Client: The target is ferrous iron transport protein A, from Bacillota. The site combines a strand with exposed backbone groups, greasy leucines and valines, and a rim of serines and charged residues. How can a 92-residue minibinder satisfy all of these at once?

The target sequence is MPIVIAPPGRPLKIVRIAVDDKTRKHLENLGITLLGEVTVISSSGGSVVVKVKDGRIALDANLSAKIFVS

The starting binder is SEEEEIRRARRLFDRHEEELLELEDDDDEDDFGFVFVFPDPDDDDDDDEGRRFDRYRLYRFGRRGSTRRSPREILREFERLRREVLEALRRQ

Backbone model:
């Protein structure tokens, strides 16, 4: 499911990241990886704030639309 | 403290907003986005700042000054992200 509609507070796994290789590599360095665990803290207007192992990450609407979790 | 974290985040957004206001239409990349990275307040390790490269960082993906979005639309997405970050900081 798109991360933007994921229920907040539930640990989820990233199953798809539909971006180019350069952007995917940057997201991986921040802790957003395939099969990586994320928990949505909040979302509004297409943007999301998530918790990952190293901290919190806010993703804008363009990037959030390309990330899928389960 | 929460107020100090909000000030740090606000300064980073203000600094990058100035860079965005100087964007020049240049090129054809339309796959840009912003990512803001900030620490989890439950981290007890406050004497070890910067365990990663930075504790508070704003990244822009995509080519600089090159997008199908107008500068006004880019600023709108930037302000939306800023609002979400500040709200997350206030709720902690």
């Amino acid at each position: 499911m798109p991360i933007v509609i994921a229920p907040p507070g539930r640990p989820l796994k990233i199953v798809r990241i539909a971006v180019d290789d350069k952007t995917r590599k940057h997201l991986e360095n921040l802790g957003i990886t395939l099969l990586g665990e994320v928990t949505v803290i909040s979302s509004s207007g297409g943007s999301v704030v998530v918790k990952v192992k190293d901290g919190r990450i806010a993703l804008d609407a363009n990037l959030s639309a390309k990330i899928f979790v389960s | 403290s929460e107020e100090e974290e909000i000030r740090r985040a606000r300064r980073l957004f203000d600094r990058h907003e100035e860079e965005l206001l100087e964007l020049e239409d240049d090129d054809d990349e339309d796959d840009f986005g912003f990512v803001f990275v900030f620490p989890d307040p439950d981290d007890d390790d406050d004497d070890d700042e910067g365990r990663r490269f930075d504790r508070y960082r704003l990244y822009r993906f995509g080519r600089r000054g090159s997008t199908r979005r107008s500068p006004r639309e880019i600023l709108r997405e930037f302000e939306r992200l800023r609002r979400e970050v500040l709200e997350a900081l206030r709720r902690q």

Consultant: The binder's first strand pairs with the target's backbone at Arg56, Ala58 and Asp60. Its second strand rests against the target helix carrying His26, Leu27 and Leu30, while its third helix lies over the target's sheet near Val49. Nothing here is measured in a lab: all structures and outcomes are computed. Each variant is made from the best design so far and compared with it.

Client: What does Arg69→Leu do, in a binder loop?

Consultant: Predicted affinity falls sharply. Arg69 only grazes the target's Asn62, yet with leucine the model cannot place the binder reliably. So slight a contact doesn't explain the loss. The starting design stays.

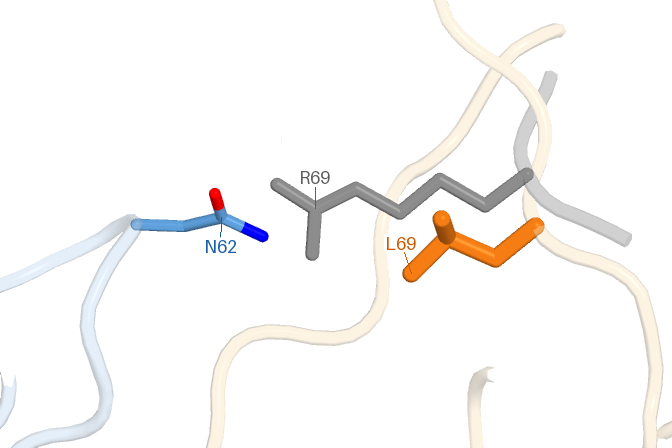
Arg69→Leu near the target's Asn62, with the old side chain gray, the new one orange and target residues blue. Here and below, any dashes link polar atoms that lie close in one sampled model; the discussion ignores those that don't recur across predictions.

Client: How about Asp31→Gln, Phe61→Gln and Arg91→Met together?

Consultant: That variant is far less likely to bind, by the model, and has no dependable placement. Loop residue Asp31 forms a salt bridge with the target's Lys66, while Arg91, in the third helix, hardly reaches Ser42. Phe61, on the second strand, sits against the target's Thr23, His26, Leu27 and Leu63. A polar amide may suit that largely greasy patch poorly, but the substitutions can't be judged separately.

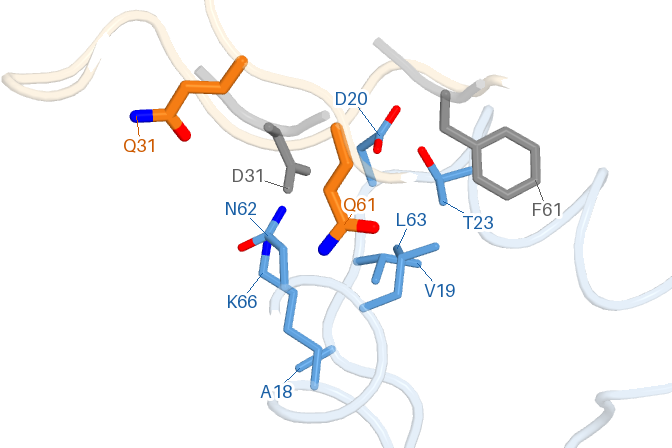
Phe61→Gln and Asp31→Gln, overlaid on the earlier design's pose, near the target's Asp20, Thr23, Leu63 and Lys66.

Client: And Ala88→Val, in the third helix?

Consultant: Predicted affinity increases. Alanine touches the target's Val49, and valine reaches both Val49 and Ile41, so the extra methyl groups probably fill a hydrophobic gap. The binder's Glu84 also settles against Val49. The gain comes despite losing the Asp31 salt bridge, Glu84's hydrogen bond to the target's Ser44 and Leu81's contact with its Asp60. This becomes the best design so far.

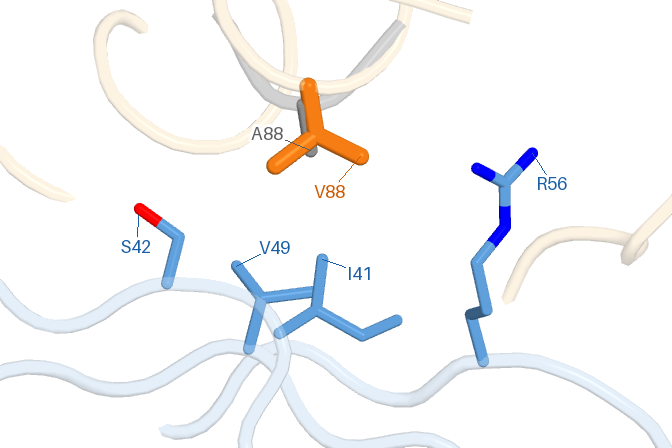
Ala88→Val beside the target's Ile41 and Val49.

Client: What happens with Asp40→Trp, Phe53→Thr and Gln92→Glu?

Consultant: Predicted binding is greatly reduced. In the loop after the first strand, Trp40 keeps aspartate's contacts with the target's Lys51, Gly55 and Arg56 but cannot form its salt bridge to Lys51. Thr53, in the second helix, loses phenylalanine's hold on the target's Asp54 and Gly55. At the binder's tip, Glu92 turns a hydrogen bond with Arg56 into a salt bridge. Losing the Lys51 pairing may matter, though it isn't tested alone.

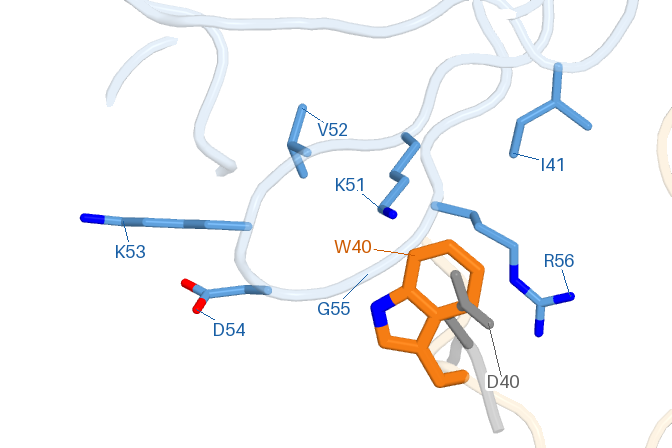
Asp40→Trp beside the target's Lys51, Gly55 and Arg56.

Client: What about Leu89→His, late in the third helix?

Consultant: Predicted affinity drops steeply, and no reliable complex emerges. Leu89 only brushes the target's Arg56, so the contacts offer little explanation. Perhaps the leucine supports the binder's own fold in a way that a polar ring cannot.

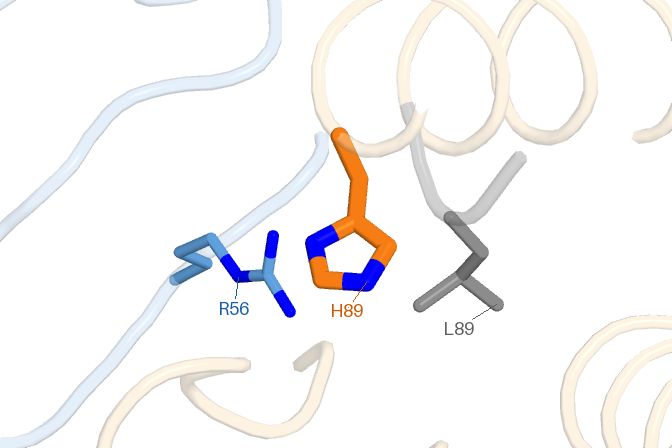
Leu89→His, overlaid on the earlier design's pose, near the target's Arg56.

Client: How does Phe32→Tyr fare, on the first strand?

Consultant: Predicted binding is essentially unchanged. Phenylalanine lightly touches the target's Asp60 and Asn62, whereas tyrosine leans on Lys66, and the binder's Leu81 regains Asp60. This polar rim seems to tolerate a hydroxyl without rewarding it, so Phe32 stays.

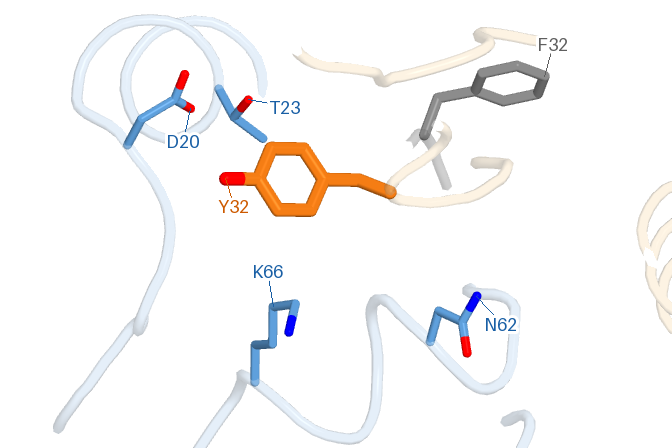
Phe32→Tyr near the target's Asn62 and Lys66.

Client: And Phe38→Asp, farther along that strand?

Consultant: By the model, the variant is much less likely to bind, and its position is uncertain. Phe38 covers the target's Val49 and Arg56 while their backbones pair at Arg56. Aspartate might seem a natural partner for arginine, but it removes a broad nonpolar surface and favors strands poorly, which probably costs more.

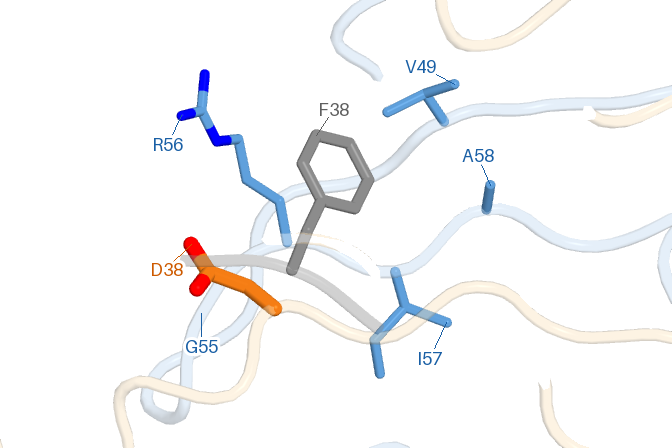
Phe38→Asp beside the target's Val49 and Arg56.

Client: What comes of Phe34→Lys, Arg69→Tyr and Leu81→Met?

Consultant: A large fall in predicted affinity, with no trustworthy arrangement. Phe34, on the first strand, lies against the target's Asp60 and hydrogen-bonds to it through the backbone. Leu81, in the third helix, covers the target's Ala58 and Leu59, and Arg69 skims Asn62. Replacing Arg69 has already proved costly alone, so the other substitutions need not be responsible.

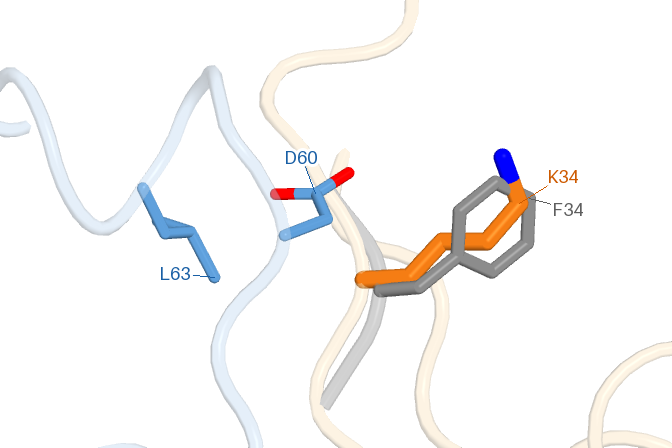
Phe34→Lys near the target's Asp60 and Leu63.

Client: What does Val85→Leu do, in the third helix?

Consultant: Predicted affinity decreases markedly, and the model finds no convincing fit. Val85 makes only faint contact with the target's Ala58. Leucine is similarly greasy but longer, so crowding is a plausible cause, though the contacts don't establish it.

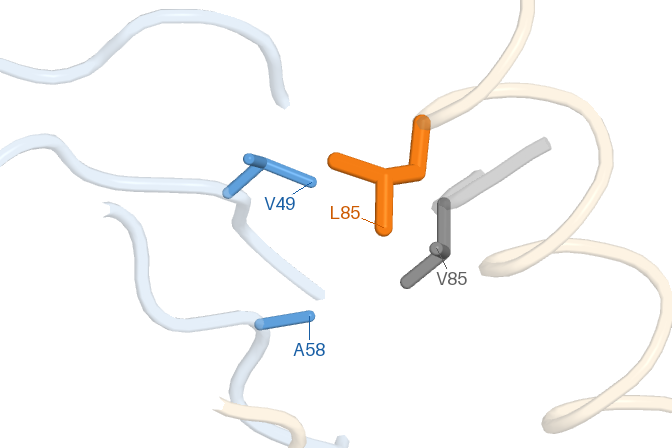
Val85→Leu near the target's Val49 and Ala58.

Client: How about Asp31→Glu, Phe36→Lys and Phe53→Met?

Consultant: Predicted binding is severely reduced, leaving no settled pose. Asp31 has no consistent target contact at this stage, and Phe53 lies on the target's Asp54 and Gly55. Phe36, mid-strand, pairs with the target's Ala58 through the backbone. Lysine could make the same bond, so any harm it does may come from introducing charge among nonpolar neighbors. Its share is unknown.

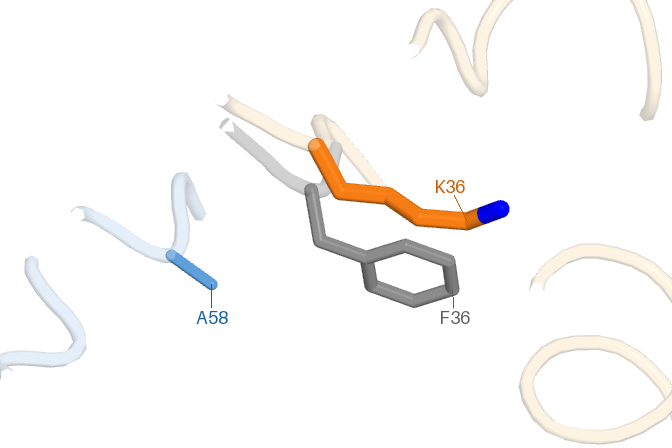
Phe36→Lys beside the target's Ala58.

Client: And Phe34→Thr, Phe36→Leu and Phe38→Leu, all on the first strand?

Consultant: The variant is far less likely to bind, by the model, which cannot position it with confidence. These residues pair with the target's Asp60, Ala58 and Arg56, respectively. Their replacements keep the same backbone groups, suggesting that at least one ring helps with packing or holds the strand in shape.

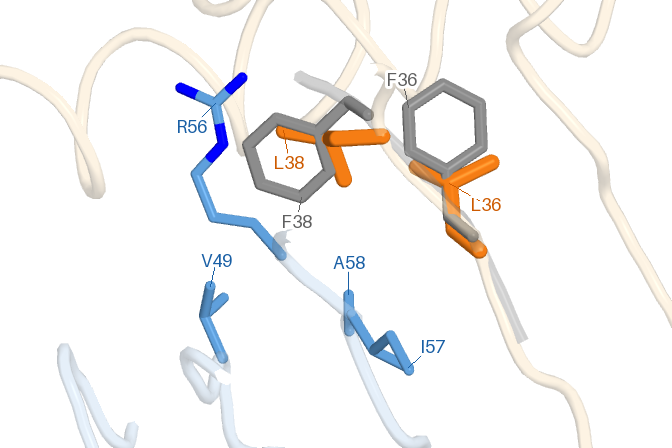
Phe38→Leu and Phe36→Leu beside the target's Val49, Arg56, Ile57 and Ala58.

Client: What about Asp31→Glu alone?

Consultant: Predicted affinity stays about level. Neither acid holds a lasting target contact, although the binder's Glu84 picks up the target's Ser44. Asp31 is kept. This suggests that the earlier loss involving Glu31 owes more to Lys36, Met53 or both.

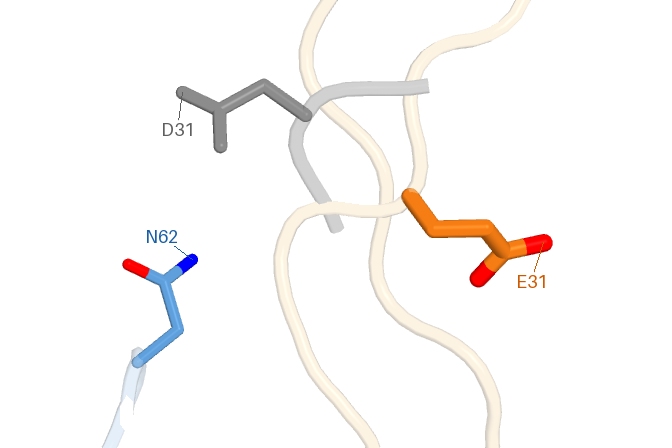
Asp31→Glu near the target's Asn62.

Client: What happens with Phe53→Leu, Glu84→Gln and Glu87→Arg?

Consultant: Predicted affinity rises, and all three are carried forward. In the third helix, Glu84 hydrogen-bonds to the target's Ser42 and the backbone of Ser43. Gln84 instead bonds to both side chain and backbone of Ser42 and Ser47, still touching Val49. An amide can donate as well as accept hydrogen bonds, which may suit these serines.

Leu53 gives up the contacts with the target's Asp54 and Gly55, and neither residue at helix position 87 engages the target steadily. The binder's Leu81 regains Asp60, while Val88 loses Ile41. Gln84 is an appealing explanation, but no variant isolates it.

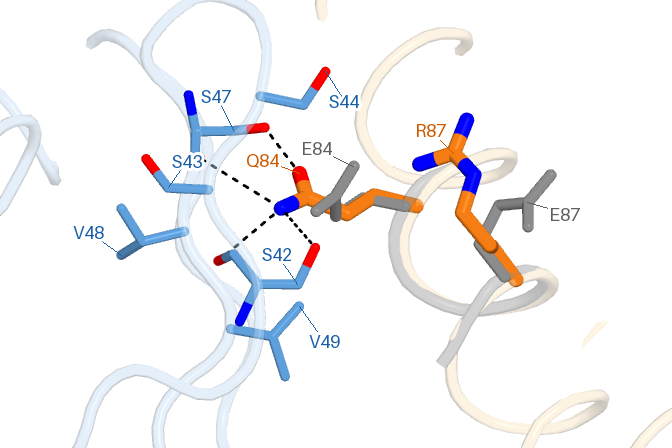
Glu84→Gln and Glu87→Arg near the target's Ser42, Ser43, Ser47 and Val49.

Client: How does Arg60→Leu fare, on the binder's second strand?

Consultant: There is no real change in predicted binding. Neither side chain has a stable target contact. The binder's Val35 gains the target's Leu30, while Phe61 loses Thr23 and Leu63, and Leu81 loses Asp60. Arg60 stays.

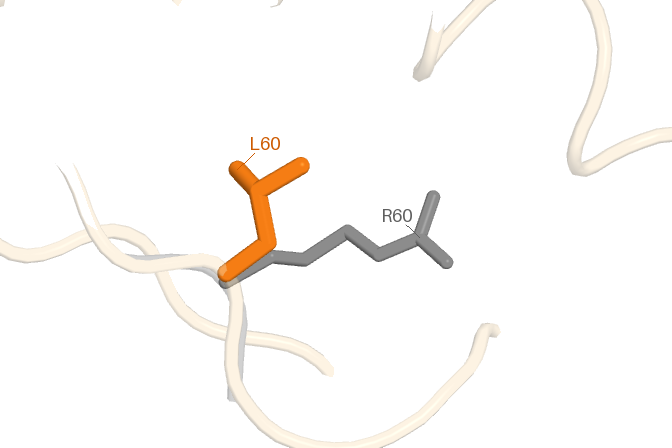
Arg60→Leu, with no target residue near enough to draw.

Client: And its neighbor, Phe61→Leu?

Consultant: Predicted binding is improved, making this the best design so far. Phenylalanine spans the target's Thr23, His26, Leu27 and Leu63, whereas leucine touches just His26 and Leu27. The shorter reach doesn't itself explain a gain. A smaller side chain that remains hydrophobic may simply sit more comfortably against this helix.

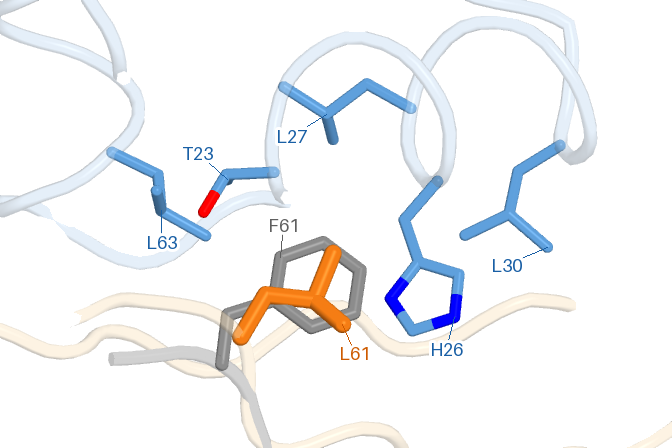
Phe61→Leu beside the target's Thr23, His26, Leu27, Leu30 and Leu63.

Client: What does Val37→Thr do, on the first strand?

Consultant: Predicted affinity decreases. Threonine keeps valine's contact with the target's Leu30 and adds Ile57, and the binder's Leu53 gains Asp54, Gly55 and Ile57. The shapes are similar, but threonine puts a hydroxyl among hydrocarbons, where shedding water is probably costly. Val37 stays.

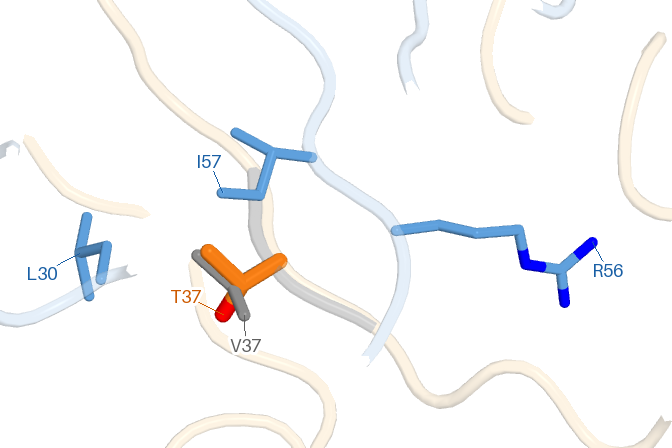
Val37→Thr beside the target's Leu30 and Ile57.

Client: Which design comes out best overall?

Consultant: The one carrying Phe53→Leu, Phe61→Leu, Glu84→Gln, Glu87→Arg and Ala88→Val. Its predicted binding is greatly improved over the start, and its interface is modelled with confidence.

Its sequence is SEEEEIRRARRLFDRHEEELLELEDDDDEDDFGFVFVFPDPDDDDDDDEGRRLDRYRLYRLGRRGSTRRSPREILREFERLRRQVLRVLRRQ

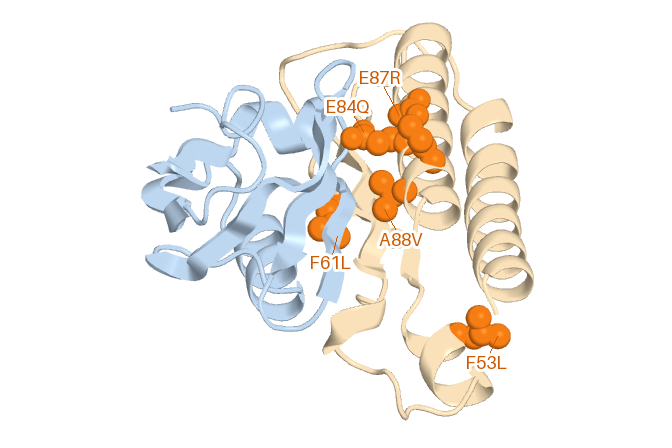
The final complex, with the target pale blue, the binder pale orange and side chains that differ from the start as orange spheres.

Client: So what does this target want from a binder?

Consultant: The predictions favor a hydrophobic strand paired with the target's Arg56, Ala58 and Asp60, with phenylalanines at binder positions 34, 36 and 38 and valine at 37. They favor leucine at 61 against the target's His26 and Leu27, and valine at 88 over its Val49.

With less direct evidence, they support Leu81 over the target's Ala58 and Leu59, Gln84 among its serines, and Asp40 opposite its Lys51. The final model also pairs the binder's Asp31, Asp43 and Arg63 with the target's Lys66, Lys51 and Asp20, respectively.

They argue against polar or charged groups at binder positions 37 and 38, extra length at 85, and casual replacement of Arg69 or Leu89, however little those touch the target. Matching the local shape and chemistry appears to matter more than adding contacts.